# Mutating a minibinder against a HIRAN domain-containing protein

The target was a HIRAN domain-containing protein from Actinomycetes, possibly a single domain of it.

Target sequence: MSRARTNGRKSSPLADIVAAATLEEPRYPLDEQIEVVGETYHIKGIRRVFEEAGMPITESGVTLKSVRCILVPEPWNEHDPNAVAVMIGQNQVGYLAADLAASYTDGLQRIARLGYLATGEARVWVKSDDGIIRARVTILIPDASQFG

Starting binder sequence: MSVEEAKEEFERLFAVFKSLYDSDPEFRRKGRINYAIAKEIMKAAKKVSDEKLIKRYEYGIESMLEFISAFLKRR

The predicted pose of the binder on its target:
Amino acid sequence: MSRARTNGRKSSPLADIVAAATLEEPRYPLDEQIEVVGETYHIKGIRRVFEEAGMPITESGVTLKSVRCILVPEPWNEHDPNAVAVMIGQNQVGYLAADLAASYTDGLQRIARLGYLATGEARVWVKSDDGIIRARVTILIPDASQFG
Amino acid sequence: MSVEEAKEEFERLFAVFKSLYDSDPEFRRKGRINYAIAKEIMKAAKKVSDEKLIKRYEYGIESMLEFISAFLKRR
Repeated sequence: MSRARTNGRKSSPLADIVAAATLEEPRYPLDEQIEVVGETYHIKGIRRVFEEAGMPITESGVTLKSVRCILVPEPWNEHDPNAVAVMIGQNQVGYLAADLAASYTDGLQRIARLGYLATGEARVWVKSDDGIIRARVTILIPDASQFG
Repeated sequence: MSVEEAKEEFERLFAVFKSLYDSDPEFRRKGRINYAIAKEIMKAAKKVSDEKLIKRYEYGIESMLEFISAFLKRR
């Protein structure tokens, strides 16, 4: 098709990696309930998640109850090569906490070298307080041992 | 391995990987994630040149070697 795409919205490195990968089916059971960290630094990604879902962000708050999340290891991360980004579609919504990421990263990096990314389930809550977006992302993912 | 040794090995291997990637459509299709990760490692290395880069280069080396090896076995 001849539809042009803007480079600025579709060219992030994490988005490109997700687009290139084969996404695994979730490895059941999804026993680990995890609070994602760093949402404050990924508000743009979180806003796009709701925009793409057609759900306006309100002052009373809105929740996406069950969407696919994707775990992307960041071996290039300048601060922590164990970092694991949490994606919903091609939008980053945060990271695994560093101590948790350390237990997942070796397995996730191994399957990423083969072209696969692990997935899980996400619940995303947001609200607008005077135009300031607050968000909380909780995910259900397989226990780290399922990747080892 | 020093940062300079790891960087040199990574760059040498990336040149080989990119040659296959640019010339073989099947290699390109199957190796897209490996190529994307290698490019991100190179971008990170431009910002910081220190000992913390060794693990990143080693990951990139392993990623590219494992993919090339698997790809050539199927041929």

All structures and binding effects described here were computed rather than measured.

## 1. p.Arg56His

The predicted affinity of p.Arg56His was lower than that of the starting binder, which remained the working design. Binder Arg56, in helix 3, had hydrogen-bonded to the backbone of target Asn77 and Glu78 and rested against Pro81 in the same loop. The mutant could not be placed reliably on the target. Histidine was probably too short to reach that backbone as arginine had.

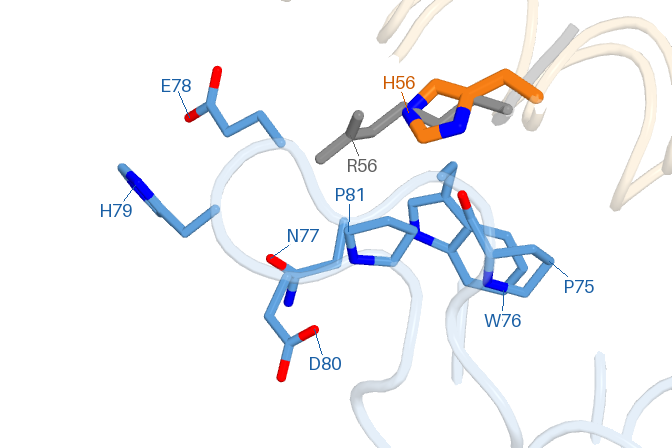
The p.Arg56His site, with the old side chain gray, the new one orange, and target residues, including Asn77, Glu78 and Pro81, blue. In every panel, a dashed line is a polar contact in that particular model; the discussion ignores those that don't recur across predictions.

## 2. p.Ile33Ala + p.Ala36Leu + p.Tyr59Thr

Modelled against the target, this triple mutant lost affinity. In binder helix 2, Ile33 had nestled among target Ile17, Ala21, Gly115 and Leu117, while binder Ala36 only grazed target Ile17. In helix 3, Tyr59 had lain against target Pro75, Gln109 and Arg113 and hydrogen-bonded to the Gln109 backbone. No dependable complex emerged. Shrinking two well-connected side chains was a plausible cause, but the mutations' effects could not be separated.

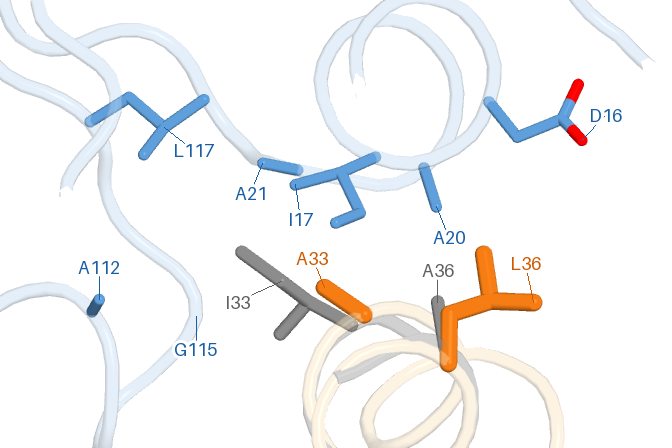
The p.Ile33Ala and p.Ala36Leu sites with target Asp16, Ile17, Ala21, Gly115 and Leu117.

## 3. p.Ile37Asp

Taken on its own, p.Ile37Asp was predicted to disfavor binding strongly. Binder Ile37, in helix 2, had leaned on target Trp76, and the mutant's position was uncertain. A carboxylate gives up favorable interactions with water when it is buried, so aspartate probably made a poor neighbor for the largely nonpolar indole ring.

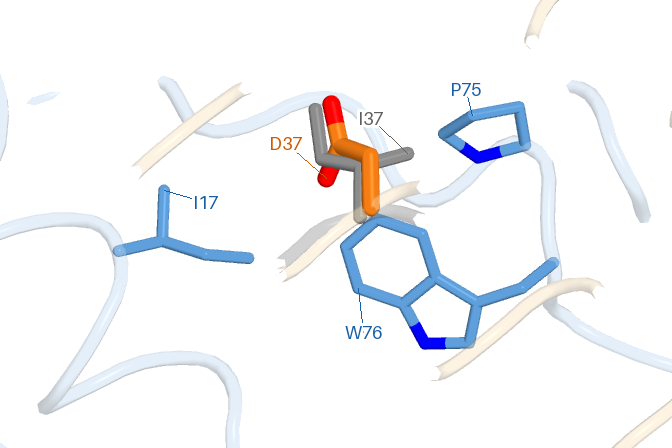
The p.Ile37Asp site with target Ile17, Pro75 and Trp76.

## 4. p.Arg32Tyr + p.Asn34Tyr + p.Tyr59Trp

This mutant's computed affinity was far below the working design's. In binder helix 2, Arg32 had touched target Ala20, and Asn34 had hydrogen-bonded to the backbone of target Arg113. Both became aromatic, while binder position 59 gained a larger ring and lost the hydroxyl suited to bonding with target Gln109. No binding arrangement was convincing. Crowding or lost hydrogen bonds could have been responsible.

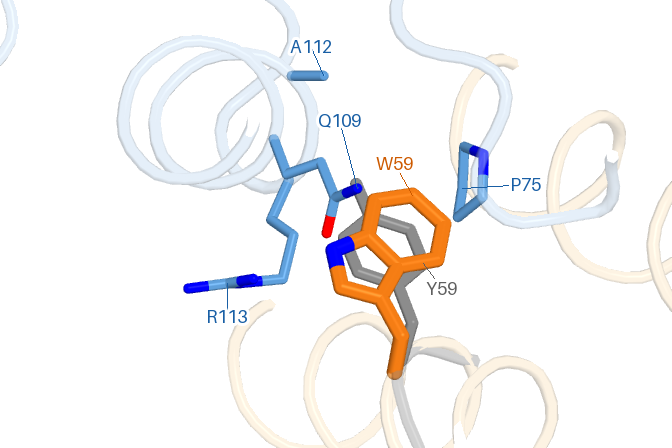
The p.Tyr59Trp site, overlaid on the working design's pose, with target Pro75, Gln109 and Arg113.

## 5. p.Ile37Ala + p.Arg56Lys + p.Tyr59Gln

Assessed against the target, this combination showed a predicted loss in affinity. The original side chains had met target Trp76, the Asn77 and Glu78 backbone, and the surface around Gln109, respectively. The new contacts were unresolved. Alanine offers less nonpolar surface, lysine fewer hydrogen-bonding options and glutamine no ring, so any of them might have contributed.

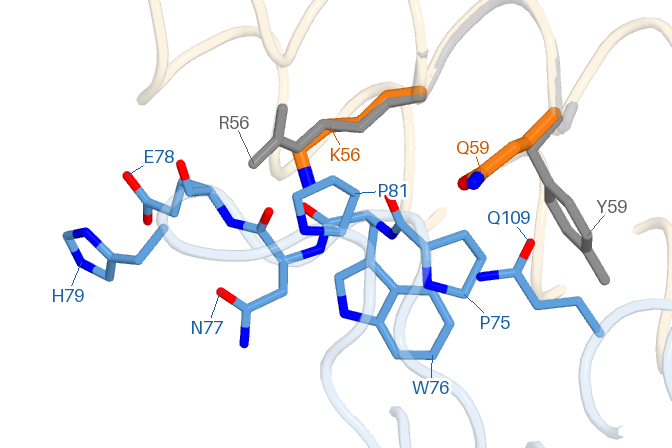
The p.Arg56Lys and p.Tyr59Gln sites, overlaid on the working design's pose, with target Pro75, Asn77, Glu78 and Gln109.

## 6. p.Arg32Ile

By itself, p.Arg32Ile disfavored binding in the prediction. Binder Arg32 had lain against target Ala20, a nonpolar partner, yet isoleucine left the binder without a well-defined placement. That contact alone did not explain the loss. Arginine's length, flexibility or charge may have mattered.

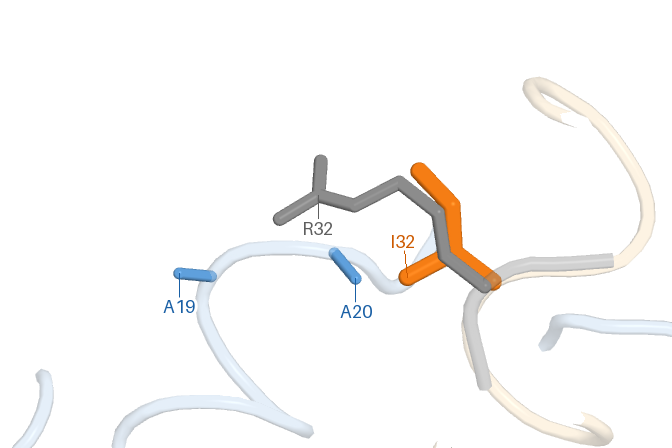
The p.Arg32Ile site with target Ala19 and Ala20.

## 7. p.Ile41Asn

Compared with the working design, p.Ile41Asn had lower expected affinity. Binder Ile41, in helix 2, had only brushed target Trp76, but the mutant gave no trustworthy complex. A polar amide perhaps disturbed the nonpolar surroundings of that ring, or asparagine's weak preference for helices unsettled the binder.

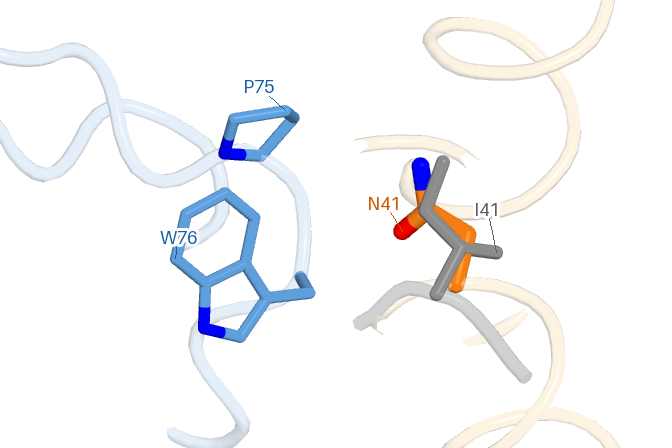
The p.Ile41Asn site with target Pro75 and Trp76.

## 8. p.Arg28Lys + p.Ile33Ala + p.Tyr59Thr

Modelled against the target, this mutant suffered a large loss in affinity. Binder Arg28, in helix 2, had made no persistent contact, whereas the other mutations again shortened the side chains facing target Ile17 and Gln109. With the mutant's placement uncertain, contacts could not explain why it fared worse than mutant 2.

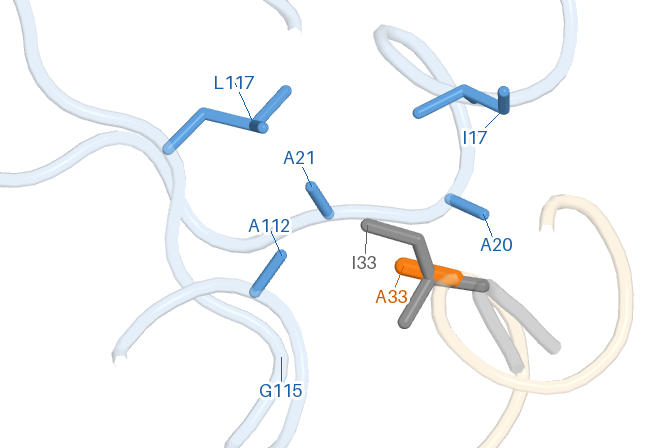
The p.Ile33Ala site with target Ile17, Ala21, Gly115 and Leu117.

## 9. p.Ile33Thr + p.Arg56Lys + p.Glu62Ala

Taken together, these mutations were predicted to disfavor binding strongly. Binder Glu62, in helix 3, had formed a salt bridge with target Arg113, which alanine cannot do. Threonine brought polarity to the position facing target Ile17, and lysine lacked the guanidinium group suited to the target loop's backbone. No reliable structure resulted, and no single cause could be assigned.

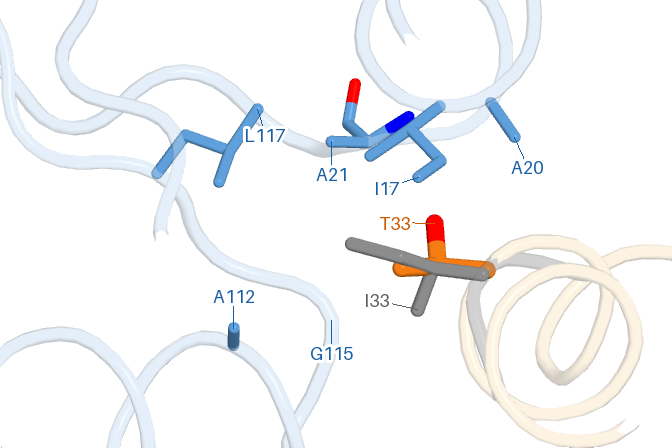
The p.Ile33Thr site with target Ile17, Ala21, Gly115 and Leu117.

## 10. p.Arg32Pro

The computed affinity of p.Arg32Pro was lower than the working design's. The long side chain beside target Ala20 was gone, and the binding geometry became unclear. Proline lacks the backbone amide hydrogen used in helical hydrogen bonds, so it may also have distorted binder helix 2.

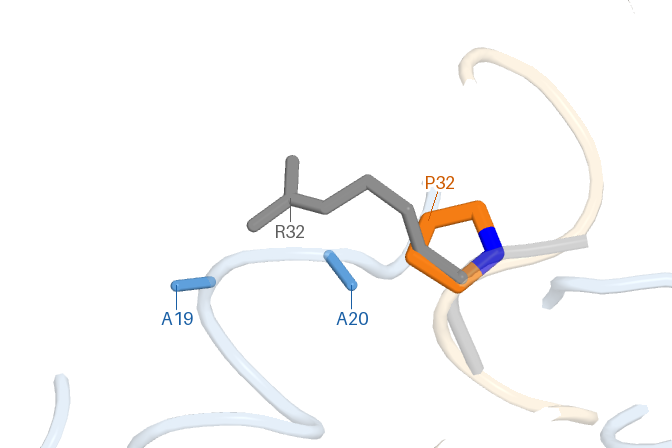
The p.Arg32Pro site with target Ala19 and Ala20.

## 11. p.Lys55Arg

Assessed against the target, p.Lys55Arg showed a predicted gain in affinity. Binder Lys55, in helix 3, had scarcely reached target Pro81 and Asn82. Arginine settled against the proline and hydrogen-bonded to the asparagine, probably helped by its longer reach and flat, donor-rich guanidinium group. This mutant became the working design.

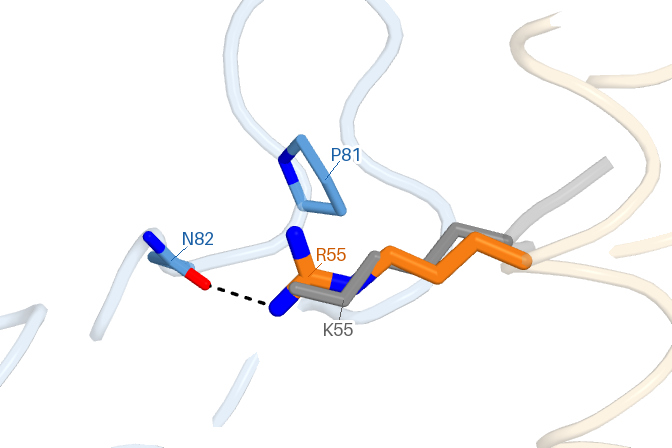
The p.Lys55Arg site with target Pro81 and Asn82.

## 12. p.Arg32Lys

On its own, p.Arg32Lys appeared roughly binding-neutral in the prediction. Lysine kept the contact with target Ala20. Alongside the isoleucine and proline results, this suggested that binder position 32 suited a long, flexible, positively charged side chain. The working design retained arginine.

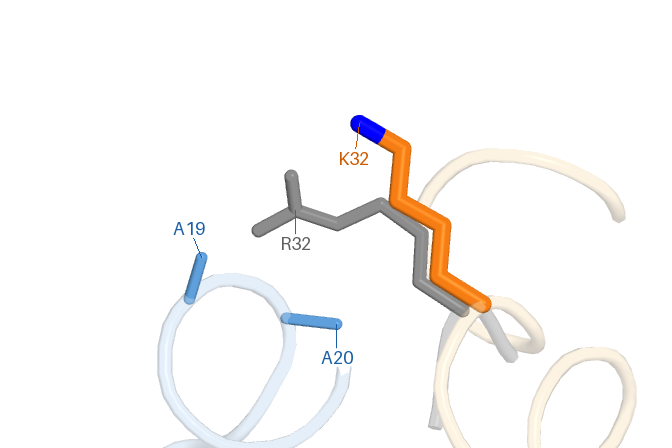
The p.Arg32Lys site with target Ala19 and Ala20.

## 13. p.Ile41Leu

The expected affinity of p.Ile41Leu was about the same as the working design's. Leucine sat against target Pro75 and Trp76, where isoleucine had merely skimmed the tryptophan, but binder Arg55 lost its contact with target Pro81. The gain and loss may have cancelled, and the mutation was not carried forward.

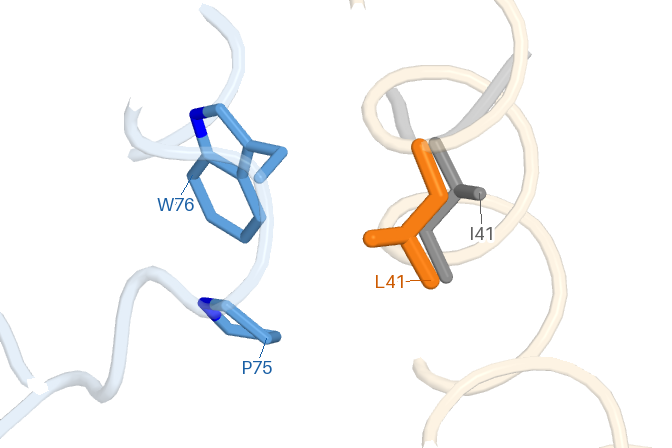
The p.Ile41Leu site with target Pro75 and Trp76.

## 14. p.Asp22Asn + p.Ile33Ala + p.Tyr59Thr

Modelled against the target, this mutant showed a large drop in affinity. Binder Asp22, in helix 1, had no lasting target partner, and the mutant's interface could not be established. Suspicion again fell on the smaller side chains facing target Ile17 and Gln109, although an indirect effect of p.Asp22Asn remained possible.

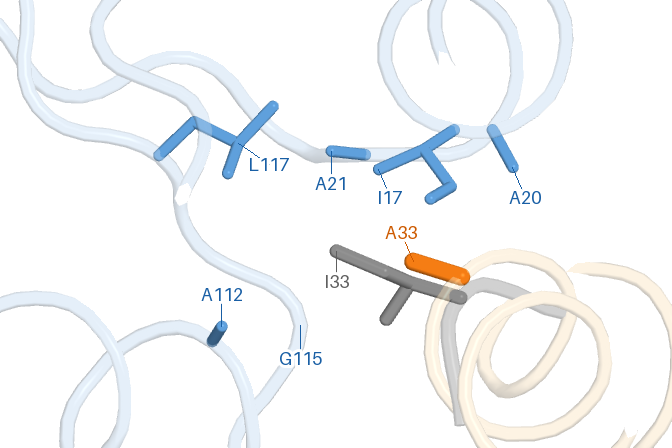
The p.Ile33Ala site with target Ile17, Gly115 and Leu117.

## 15. p.Glu40Asn + p.Tyr59Phe + p.Glu66Asp

As a set, these mutations were predicted to disfavor binding. Binder Asn40, in helix 2, preserved the contacts with target Pro13 and Trp76. The shorter Asp66, in helix 3, kept the salt bridge to target Arg113 but no longer lay against it. Binder Phe59 retained tyrosine's packing partners without the hydrogen bond to target Gln109.

The effects also spread. Binder Ile37, Val48 and Arg56 lost their packing with target Trp76, Glu78 and Pro81, respectively. Binder Ile33 gained contact with target Ala20 and Ala21, and binder Arg56 bonded to the target Trp76 backbone, apparently without making up the difference.

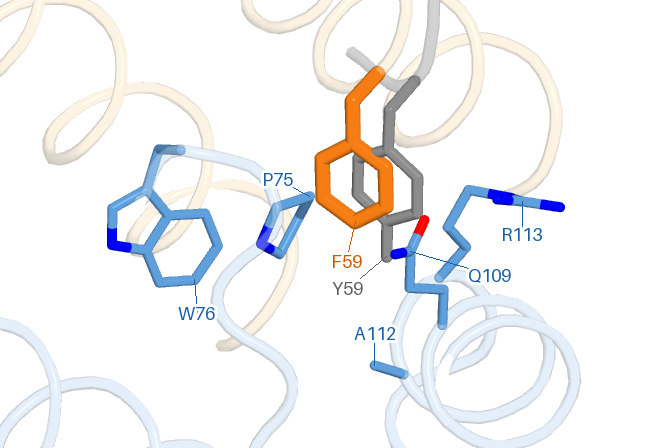
The p.Tyr59Phe site with target Pro75, Trp76, Gln109 and Arg113.

## 16. p.Tyr59Phe

The predicted affinity of p.Tyr59Phe alone was far lower than the working design's. Removing just the hydroxyl left no credible placement, suggesting that the hydrogen bond to the target Gln109 backbone helped anchor the binder. The contacts did not clearly explain why mutant 15, which shared this mutation, suffered less.

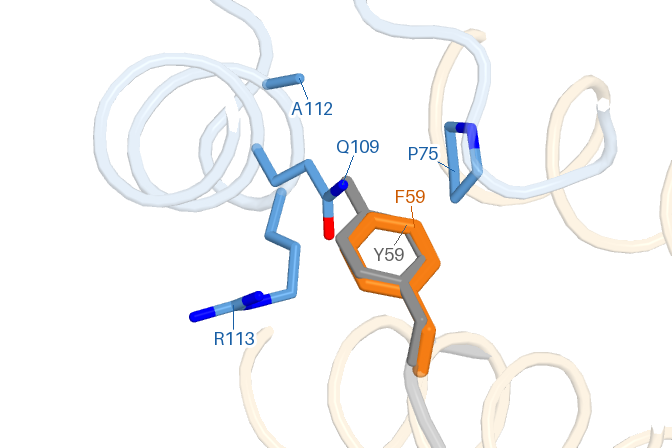
The p.Tyr59Phe site with target Pro75, Gln109, Ala112 and Arg113.

## 17. p.Ile33Tyr

Assessed against the target, p.Ile33Tyr gave a computed loss in affinity. Tyrosine still met target Ile17 and Gly115 but exchanged Leu117 for Ala112. Binder Arg55 and Arg56 both slipped off target Pro81, and binder Tyr59 lost its hydrogen bond to target Gln109. The bulky ring may have shifted the binder enough to spoil distant contacts.

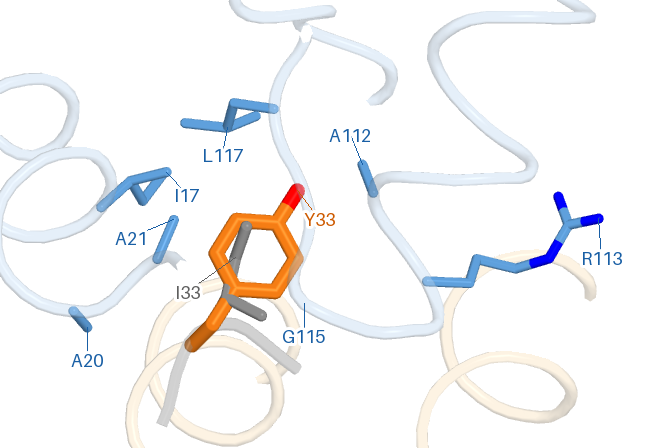
The p.Ile33Tyr site with target Ile17, Ala112, Gly115 and Leu117.

## 18. p.Ala36Leu + p.Ser49Pro + p.Ser69Lys

Taken together, these mutations were predicted to favor binding strongly. Binder Leu36 pressed against target Asp16 and Ile17, where alanine had hardly reached Ile17, and binder Ile41 now engaged target Trp76. Binder positions 49, in a loop, and 69, in helix 3, made no consistent target contact before or after.

Leucine filling space at the interface was the most direct explanation, but it was never tested alone and had not rescued mutant 2. Proline might also have stiffened the loop, and lysine might have stabilized the helix. All three mutations entered the working design.

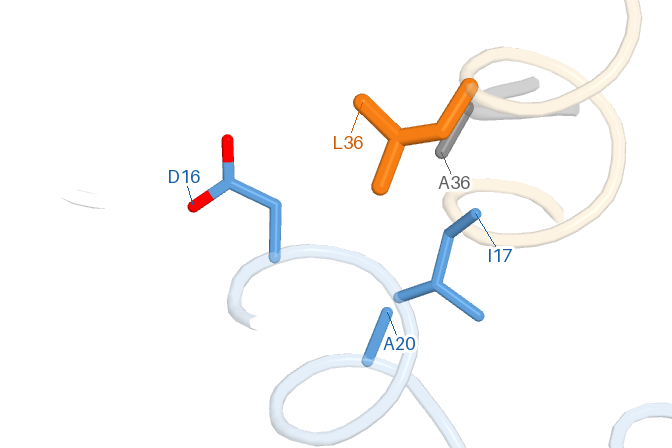
The p.Ala36Leu site with target Asp16, Ile17 and Ala20.

## 19. p.Arg32Lys + p.Ile33Ala + p.Tyr59Thr

Compared with the new working design, this mutant had lower modelled affinity and was set aside. Binder Lys32 kept the contact with target Ala20, while position 33 traded target Ile17 and Gly115 for Ala20 and Ala21. Binder Thr59 reached only target Pro75, giving up Gln109 and Arg113. Elsewhere, binder Ile37 gained target Ile17, and binder Ser63 lost target Arg113. Unlike earlier mutants with Ala33 and Thr59, this one had a defined interface, perhaps supported by the recently adopted mutations.

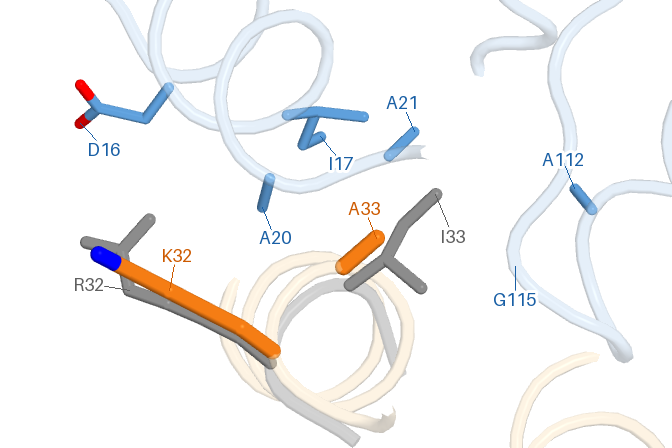
The p.Ile33Ala and p.Arg32Lys sites with target Ile17, Ala20, Ala21 and Gly115.

## The final design and what the target favored

The best design was mutant 18, which carried p.Ala36Leu + p.Ser49Pro + p.Lys55Arg + p.Ser69Lys relative to the start. Its predicted binding was far better than the starting binder's, and its interface was modelled with confidence.

Final binder sequence: MSVEEAKEEFERLFAVFKSLYDSDPEFRRKGRINYLIAKEIMKAAKKVPDEKLIRRYEYGIESMLEFIKAFLKRR

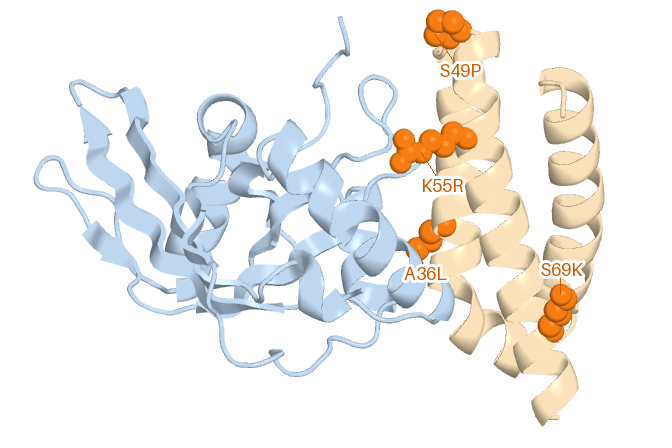
The whole final complex, with the target pale blue, the binder pale orange, and side chains that differ from the start as orange spheres.

Along binder helix 2, the predictions favored medium-sized aliphatic side chains: Ile33 and Leu36 around target Ile17, and Ile37 with isoleucine or leucine at position 41 around target Trp76. Position 32 accepted arginine or lysine beside target Ala20.

Along helix 3, they favored side chains that combined packing with hydrogen bonding. Binder Tyr59 appeared to need its hydroxyl for the target Gln109 backbone, and arginines at 55 and 56 suited the target loop from Asn77 to Asn82. Binder Glu62 and Glu66 paired with target Arg113, whose backbone bonded to binder Asn34, although none of those binder residues was tested alone.

The predictions argued against aspartate at 37, asparagine at 41, isoleucine or proline at 32, tyrosine at 33 and histidine at 56. Every combination that shrank Ile33 also fared worse, as did every mutant that replaced Tyr59, even with phenylalanine.